# Shaping a nanobody against a bacterial helix-turn-helix protein

The target is an HTH cro/C1-type domain-containing protein from Pseudomonadota, possibly just one domain of it. Its site combines an exposed β-strand with a neighboring helical surface. Every structure and every change in binding described here is predicted, not measured.

Target sequence: MARRTVFTRQADGAVLRRIVRADGTVERKQHIPAKQWEIAAARAGTGLSQERFARLLGVSKRTLQEWEQGRKRPSGAARVLLKIAARQPEVLLKYAA

Starting nanobody: QVQLVESGGGSVQAGGSLRLSCAASGSISSIRTVGWFRQAPGKEREGVAALDTREDILYYANSVKGRFTVSLDNAKNTVYLQMNSLKPEDTALYYCAATDYITLNFWPGGIYKYWGQGTQVTVSA

The predicted pose of the binder on its target:
């Protein structure tokens, strides 16, 4: 049974994630707050795994997972690096080697 | 190297429909994400819709939800943007962009490797 994931950006920057079956039935819905989405989108924009992105940011993989899940907030330099990753990921990727 | 060519733009009255095409050629086997962006005069480029070419993941901006549909024809290496119920505020230069990894980021320029030249969509009241 084919499923598709549909993300829709809301006016406030949050994202609605829906899992939709082939017959159009919405199987699952999830509201992702804007700040949580920004973290996941920043990493996705770099193309890096959680492990490699965490290493680039100088944090543990668990810490990054907790940020992406909304359980903790990034602080200090990590917020700046996440903004750079979101807007100019190529700048960070120079240092990922 | 990947080349992207948009087509299907034009002028329509409000309420009308257009289908944009993004034909890809070159080293396209690695492409994962194809996105549609638009830029109206005096505004920043914004993400409109995108799809993951392998896992049926779709992305839509709030402003086009329910009106626009993105799809892929693998046999023709072409991504479509079906635009229904068009409004004057949809008037913009529409770009196709692609990259070789999955991305959730609609931010212009930073994560898409390949860009087309754009096709103009004009919606009159």
């Amino acid at each position: 049974m084919a499923r598709r994931t549909v993300f829709t950006r809301q006016a406030d920057g949050a994202v609605l994630r829906r899992i939709v079956r082939a017959d159009g039935t919405v199987e699952r819905k999830q509201h992702i707050p804007a700040k949580q989405w920004e973290i996941a989108a920043a990493r996705a924009g770099t193309g890096l795994s959680q492990e490699r992105f965490a290493r680039l940011l100088g944090v543990s993989k668990r810490t990054l997972q907790e940020w992406e899940q909304g359980r903790k907030r990034p602080s200090g330099a990590a917020r700046v690096l996440l903004k750079i990753a979101a807007r100019q990921p190529e700048v960070l990727l120079k240092y990922a080697a | 190297q990947v080349q992207l060519v948009e087509s299907g733009g034009g002028s329509v009255q409000a309420g009308g429909s257009l289908r944009l095409s993004c034909a890809a050629s070159g080293s396209i086997s690695s492409i994962r994400t194809v996105g549609w962006f638009r830029q109206a005069p005096g505004k920043e480029r914004e993400g409109v819709a995108a799809l993951d070419t392998r896992e049926d993941i779709l992305y839509y901006a709030n402003s086009v939800k329910g009106r626009f549909t993105v799809s892929l024809d693998n046999a023709k290496n072409t991504v479509y943007l079906q635009m229904n119920s068009l409004k004057p505020e949809d008037t913009a230069l529409y770009y196709c962009a692609a990259t070789d990894y999955i991305t959730l980021n609609f931010w212009p320029g930073g994560i898409y490797k390949y860009w087309g030249q754009g096709t103009q969509v004009t919606v009159s009241a």

Residues are numbered sequentially along each chain, not by an antibody scheme, and belong to the binder unless marked as the target's. At the start, CDR2 and the adjoining framework form backbone hydrogen bonds with target T5, F7 and R9, while CDR3 reaches toward the helices. Each mutant is built on and compared with the reference, the best design so far.

## 1. L58T + G110D

In CDR2, L58 rests against target R4 and V6 and pairs with the backbone of target T5 and F7. In CDR3, G110 grazes target R87 and E90. This mutant is predicted to bind far less tightly than the reference and is set aside. No reliable pose emerges, so contacts cannot explain the loss.

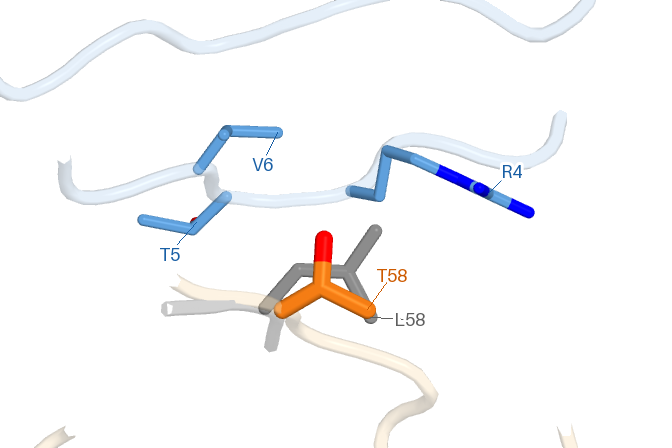
L58T laid onto the reference pose, with the old side chain gray, the new one orange, and target R4, T5 and V6 blue. Each close-up shows one of several predicted models, with close polar atoms joined by dashes; the text follows the consensus of the predictions, so the two can differ.

## 2. L58T + D100S

L58, lying against target R4 and V6, now changes alongside CDR3's D100, which has no lasting contact. Predicted binding improves, and this mutant becomes the reference. T58 keeps the backbone pairing but loses the packing, while S100 stays free. The contacts reveal neither why this helps nor which replacement is responsible.

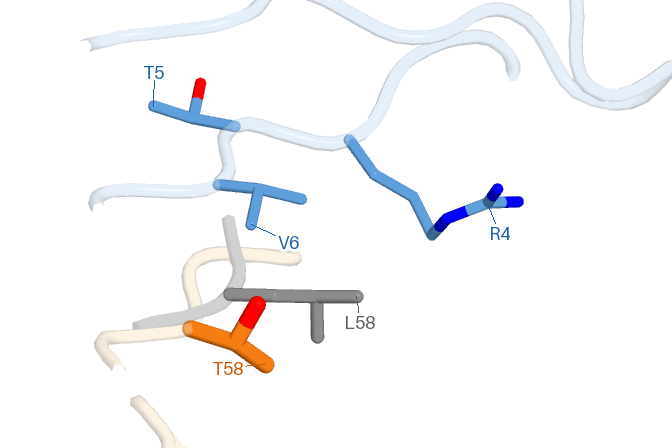
L58T beside target R4, T5 and V6.

## 3. E55T + Y101R + L104H

E55 in CDR2 has no steady partner. In CDR3, Y101 meets target P89, and L104 lies against target F7, W37, A41 and A44. Modelled binding drops sharply, so the reference stays.

T55 remains free and R101 still meets target P89, but H104 retains only target W37 and A41. D56 and I102 also lose backbone bonds to the target. Polar histidine may suit this hydrophobic patch poorly, though its effect is not isolated.

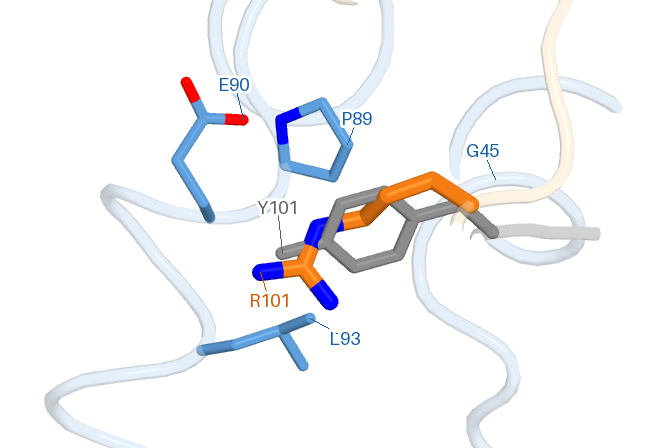
Y101R with target G45, P89, E90 and L93.

## 4. Y59L + I102Q

CDR2's Y59 sits among target F7, R9, V15 and W37, hydrogen-bonding to that arginine. CDR3's I102 makes a backbone bond with target G45. Judged against the reference, the pair leaves computed binding about the same and is not kept. L59 contacts only target F7, and Q102 skims target A44 and G45, suggesting that the lost contacts are dispensable.

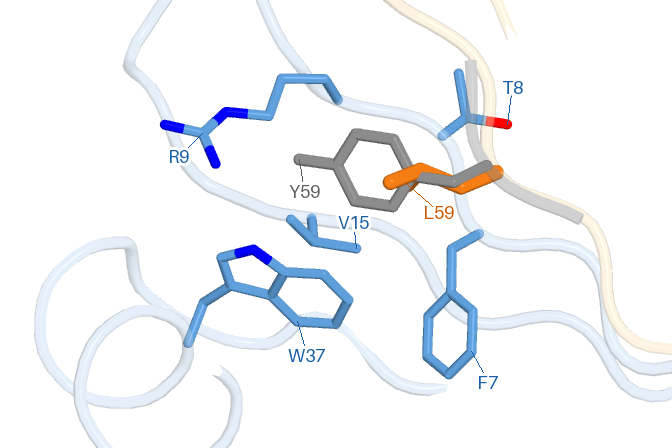
Y59L among target F7, R9, V15 and W37.

## 5. R54F + E55F + D56S

In CDR2, R54 and E55 lack steady contacts, while D56 leans on target R4 and pairs with the backbone of target T5. The predicted effect is strongly unfavorable, and the mutant is discarded. It cannot be placed confidently. One possible cause is the removal of acidic side chains near the target's arginine-rich N-terminus.

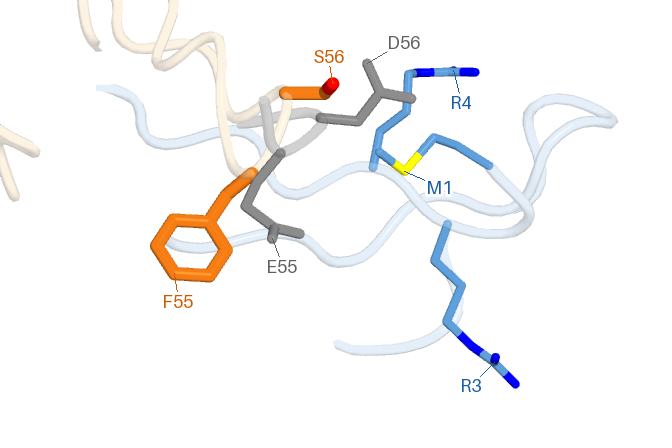
D56S and E55F laid onto the reference pose, near target M1, R3 and R4.

## 6. E55G + T58L

E55 has no regular partner, and T58 pairs with the backbone of target T5 and F7. This mutant is expected to bind much less tightly than the reference, which stands.

L58 keeps the pairing and adds target V6, while G55 brushes target R4. Elsewhere, N105 gains a bond to target A86, but D56, Y59 and I102 lose contacts. E55 may support the interface indirectly, through charge or loop shape.

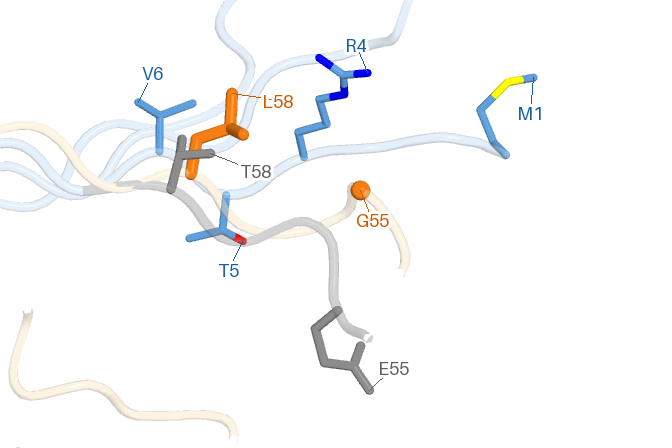
T58L and E55G with target M1, R4, T5 and V6.

## 7. I102L + N105S

In CDR3, I102 bonds to the backbone of target G45, and N105 lightly contacts target E38, A41 and A86. Predicted binding remains comparable, and neither replacement is carried forward. L102 only grazes target A44 and G45, and S105 grazes target A86. Both replacements are conservative, which may explain the tolerance.

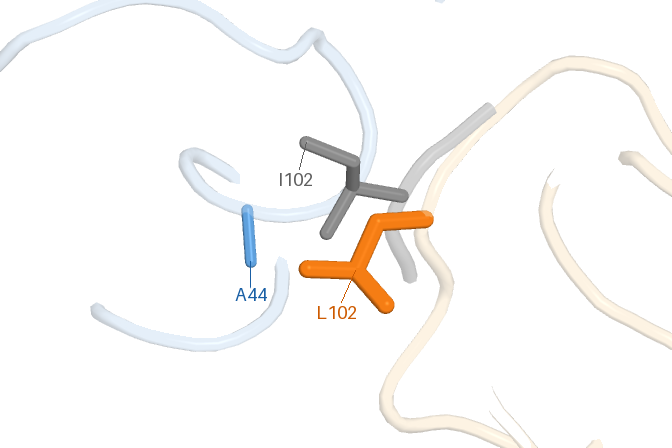
I102L beside target A44.

## 8. W107Y + G110D

In this reference, CDR3's W107 has no stable contact, and G110 just reaches target R87. With these replacements, computed binding rises, giving a new reference.

Y107 hydrogen-bonds to target E38 and lies against target A86 and R87. D110 only skims target R87 and Q88, and I111 loses its packing with that arginine. Tyrosine's combination of ring and hydroxyl plausibly suits this mixed surface, although no mutant tests it alone.

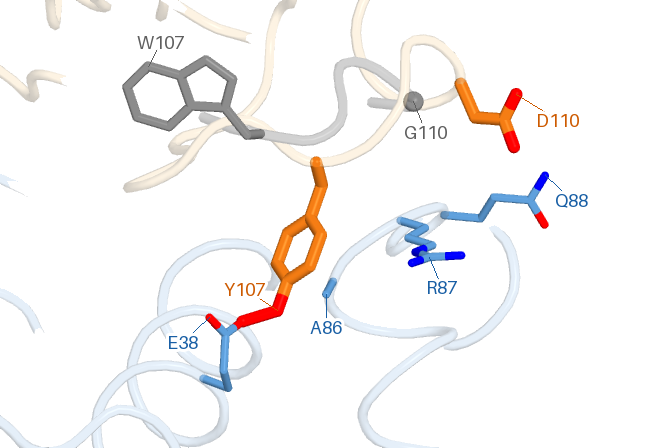
W107Y and G110D with target E38, A86, R87 and Q88.

## 9. I57S + Y101V + N105R

CDR2's I57 covers target T5 and F7, Y101 rests on target P89 and E90, and N105 meets target W37. Compared with the reference, the trio greatly diminishes predicted binding and is dropped.

R105 gains a salt bridge with target E38, but S57 hardly reaches the strand, V101 disengages, and D56 loses its backbone bond. The new charge pair apparently cannot repay those losses.

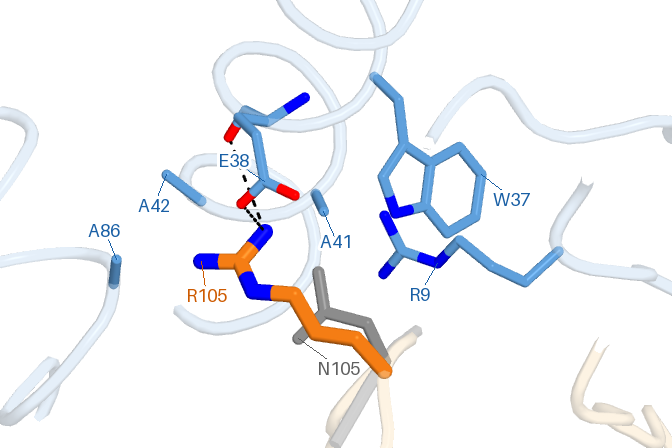
N105R near target R9, W37, E38, A41 and A86.

## 10. T58E + Y101R + I102T

T58 pairs with the target strand, Y101 contacts target P89 and E90, and I102 brushes target A44 and G45. The modelled effect is roughly neutral, so the reference holds.

E58 forms a salt bridge with target R4, which D56 stops touching. R101 forms another with target E90, and T102 remains marginal. Exposed salt bridges often gain little over contact with water, which may apply here.

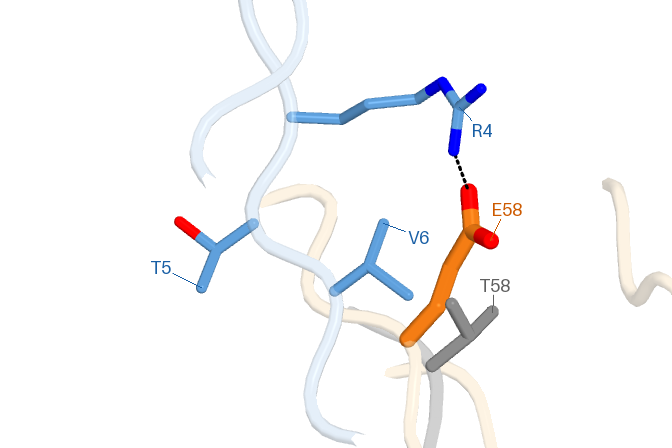
T58E beside target R4, T5 and V6.

## 11. I57N + N105Y

I57 lies across target T5 and F7, and N105 touches target W37. This mutant is predicted to bind less tightly than the reference and is not kept.

N57 hydrogen-bonds to target T5 but leaves target F7, and D56 loses its hold on the strand. Y105 bonds to target E38 and contacts target A41 and A86. Weakened strand contacts may outweigh these additions.

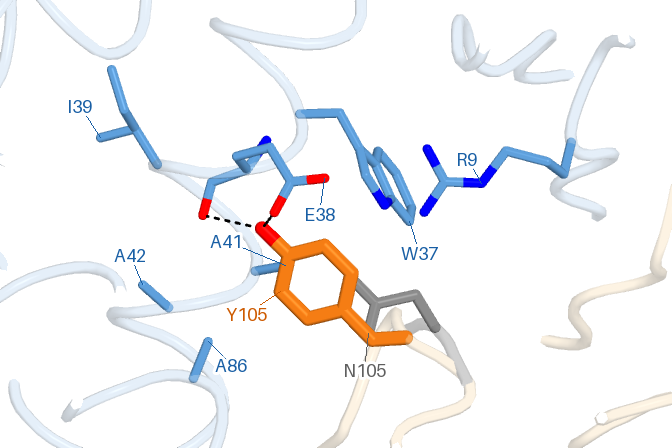
N105Y near target W37, E38, A41 and A86.

## 12. Y101A + L104R

Y101 sits against target P89 and E90, and L104 against target W37, A41 and A44. Computed binding deteriorates, leaving the reference unchanged. A101 merely grazes target G45, while R104 lies along target F7, W37 and A41. Losing the ring, placing a charge on a hydrophobic patch, or both could be responsible.

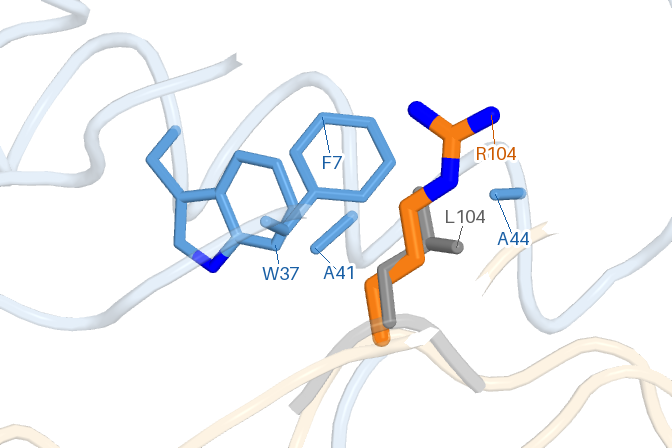
L104R with target F7, W37, A41 and A44.

## 13. I57N + Y59V + P108D

I57 contacts target T5 and F7, while Y59 meets target F7 and W37 and bonds to target R9. CDR3's P108 skims target R87. Predicted binding falls steeply, and the mutant is set aside.

D108 forms a salt bridge with target R87, but N57 keeps only target T5 and V59 only target F7. As with the earlier polar replacements of I57, D56 loses its backbone bond, suggesting that isoleucine helps seat this segment.

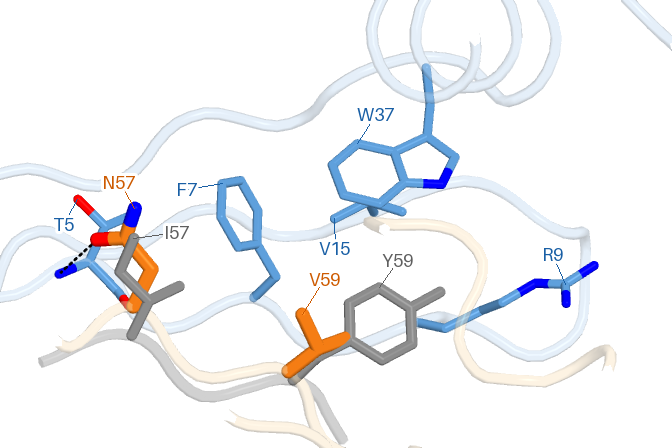
Y59V and I57N with target T5, F7, R9, V15 and W37.

## 14. T58L + Y59L

T58 pairs with the target backbone, and Y59 engages target F7, R9 and W37. Judged against the reference, the pair brings little change in modelled binding and is not adopted. L58 adds packing with target R4 and V6, while L59 keeps just target F7. The backbone pairing survives, which may matter more than either side chain.

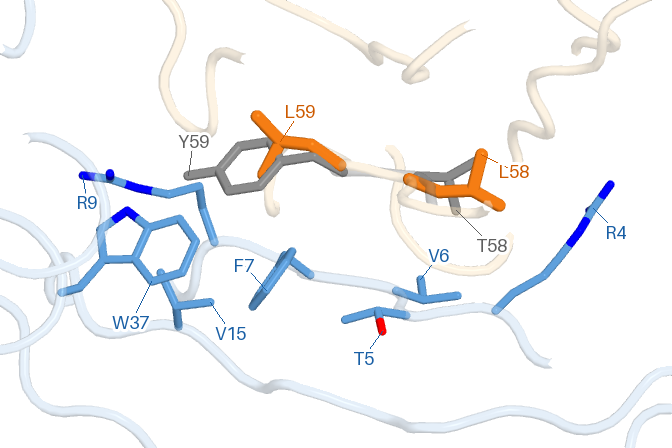
T58L and Y59L with target R4, V6, F7, R9 and W37.

## 15. N105D + P108K

N105 rests on target W37, and P108 lightly touches target R87. The predicted effect is unfavorable, so the reference remains.

D105 makes only glancing contacts, K108 presses against target R87, and Y107 loses target A86. Repulsion is a plausible cause, between lysine and arginine and perhaps between D105 and nearby target E38.

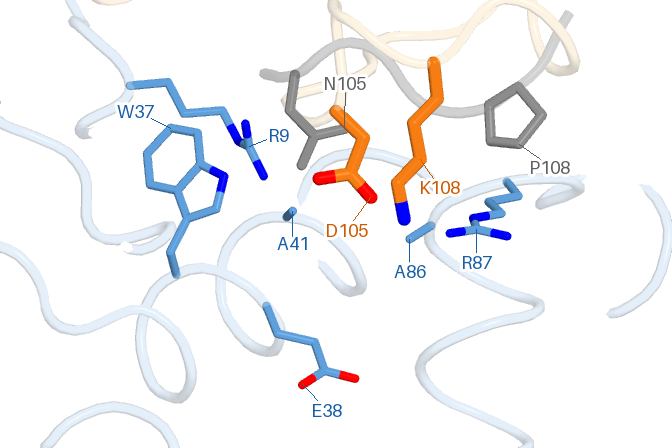
N105D and P108K near target W37, E38, A86 and R87.

## 16. T58L + I111G

T58 pairs with the target strand, and CDR3's I111 leans on target P89. This mutant is expected to bind less tightly than the reference and is discarded.

L58 again meets target R4 and V6, but G111 only brushes target R87, and Y107 loses target A86. Since T58L is tolerated in mutant 14, removing the hydrophobic side chain of I111 is the likelier cause.

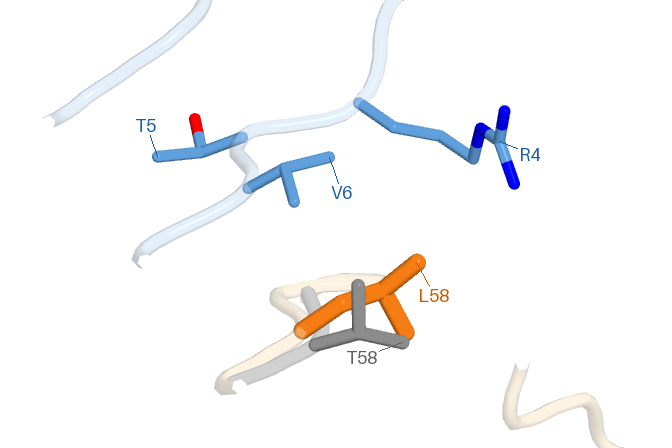
T58L beside target R4, T5 and V6.

## 17. S100R + Y101H + T103N

In CDR3, S100 and T103 have no steady partners, while Y101 lies on target P89 and E90. Predicted binding improves, and all three replacements enter the reference.

H101 keeps that packing and adds a hydrogen bond to the backbone of target G45. R100 grazes target E90, N103 stays free, and L104 shifts from the helix to target F7. The new bond and a positive charge near target E90 may both help, but their contributions cannot be separated.

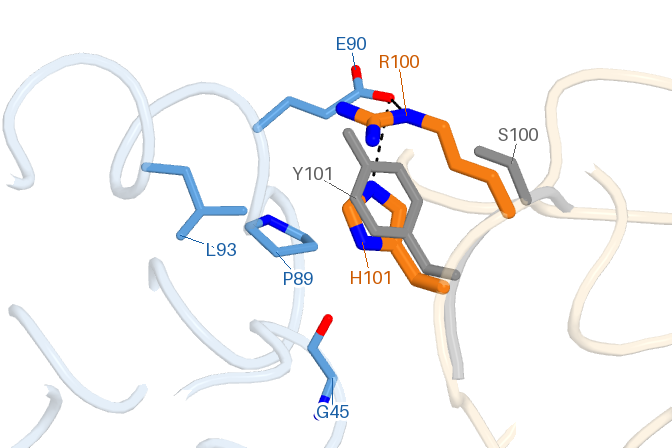
Y101H and S100R with target G45, P89, E90 and L93.

## 18. D56H + N105F + K113Q

D56 engages target R4 and T5, N105 now hydrogen-bonds to target R9, W37 and E38, and CDR3's K113 forms a salt bridge with target E90. Computed binding drops, and the reference is retained.

H56 preserves the strand contacts, F105 trades hydrogen bonds for packing with target E38, A41 and A86, and Q113 disengages. The lost polar interactions probably contribute.

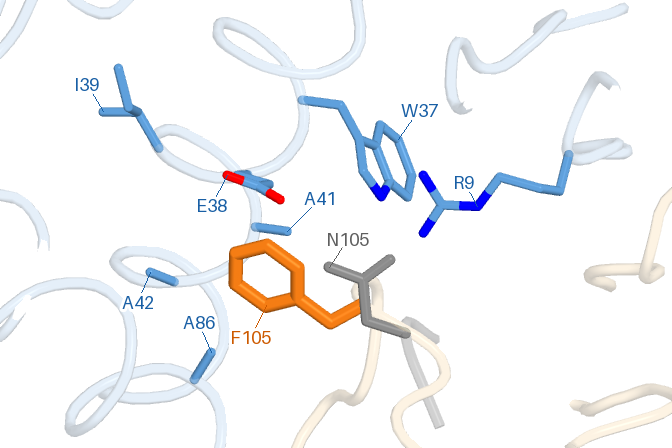
N105F near target R9, W37, E38, A41 and A86.

## The final design

Mutant 17 is the best overall and is predicted to bind far better than the starting nanobody, from which it differs by L58T + D100R + Y101H + T103N + W107Y + G110D.

Final sequence: QVQLVESGGGSVQAGGSLRLSCAASGSISSIRTVGWFRQAPGKEREGVAALDTREDITYYANSVKGRFTVSLDNAKNTVYLQMNSLKPEDTALYYCAATRHINLNFYPGDIYKYWGQGTQVTVSA

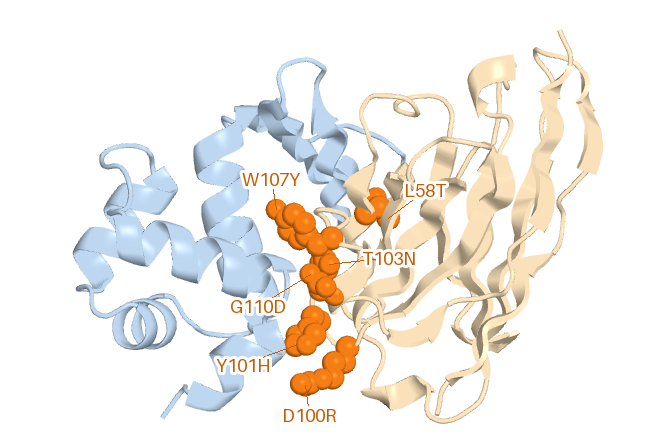
The final complex, with the target pale blue, the binder pale orange, and side chains that differ from the start as orange spheres.

## What this target wants from a binder

Because the replacements come in groups, preferences at single positions are inferences. Along the strand, the predictions favor backbone pairing from D56, T58, Y60 and N62 to target T5, F7 and R9, supported by hydrophobic I57. Position 58 can accommodate threonine, leucine or glutamate, and position 59 accepts tyrosine or leucine against target F7. E55 seems worth keeping despite its lack of steady contact, since every mutant replacing it fares much worse.

On the helical surface, the predictions favor a ring at 101 against target P89 and E90, with histidine also reaching target G45, although arginine can be tolerated. They favor leucine at 104, a small neutral polar residue at 105, and tyrosine at 107 spanning target E38, A86 and R87. Hydrophobic I111 on target P89 and positive K113 beside target E90 complete the interface, while position 102 is permissive.

The predictions argue against polar residues at 57 or 104, bulky or charged ones at 105, small ones at 101 or 111, and a positive charge at 108 beside target R87. Above all, they favor preserving strand pairing and its supporting packing over adding surface salt bridges.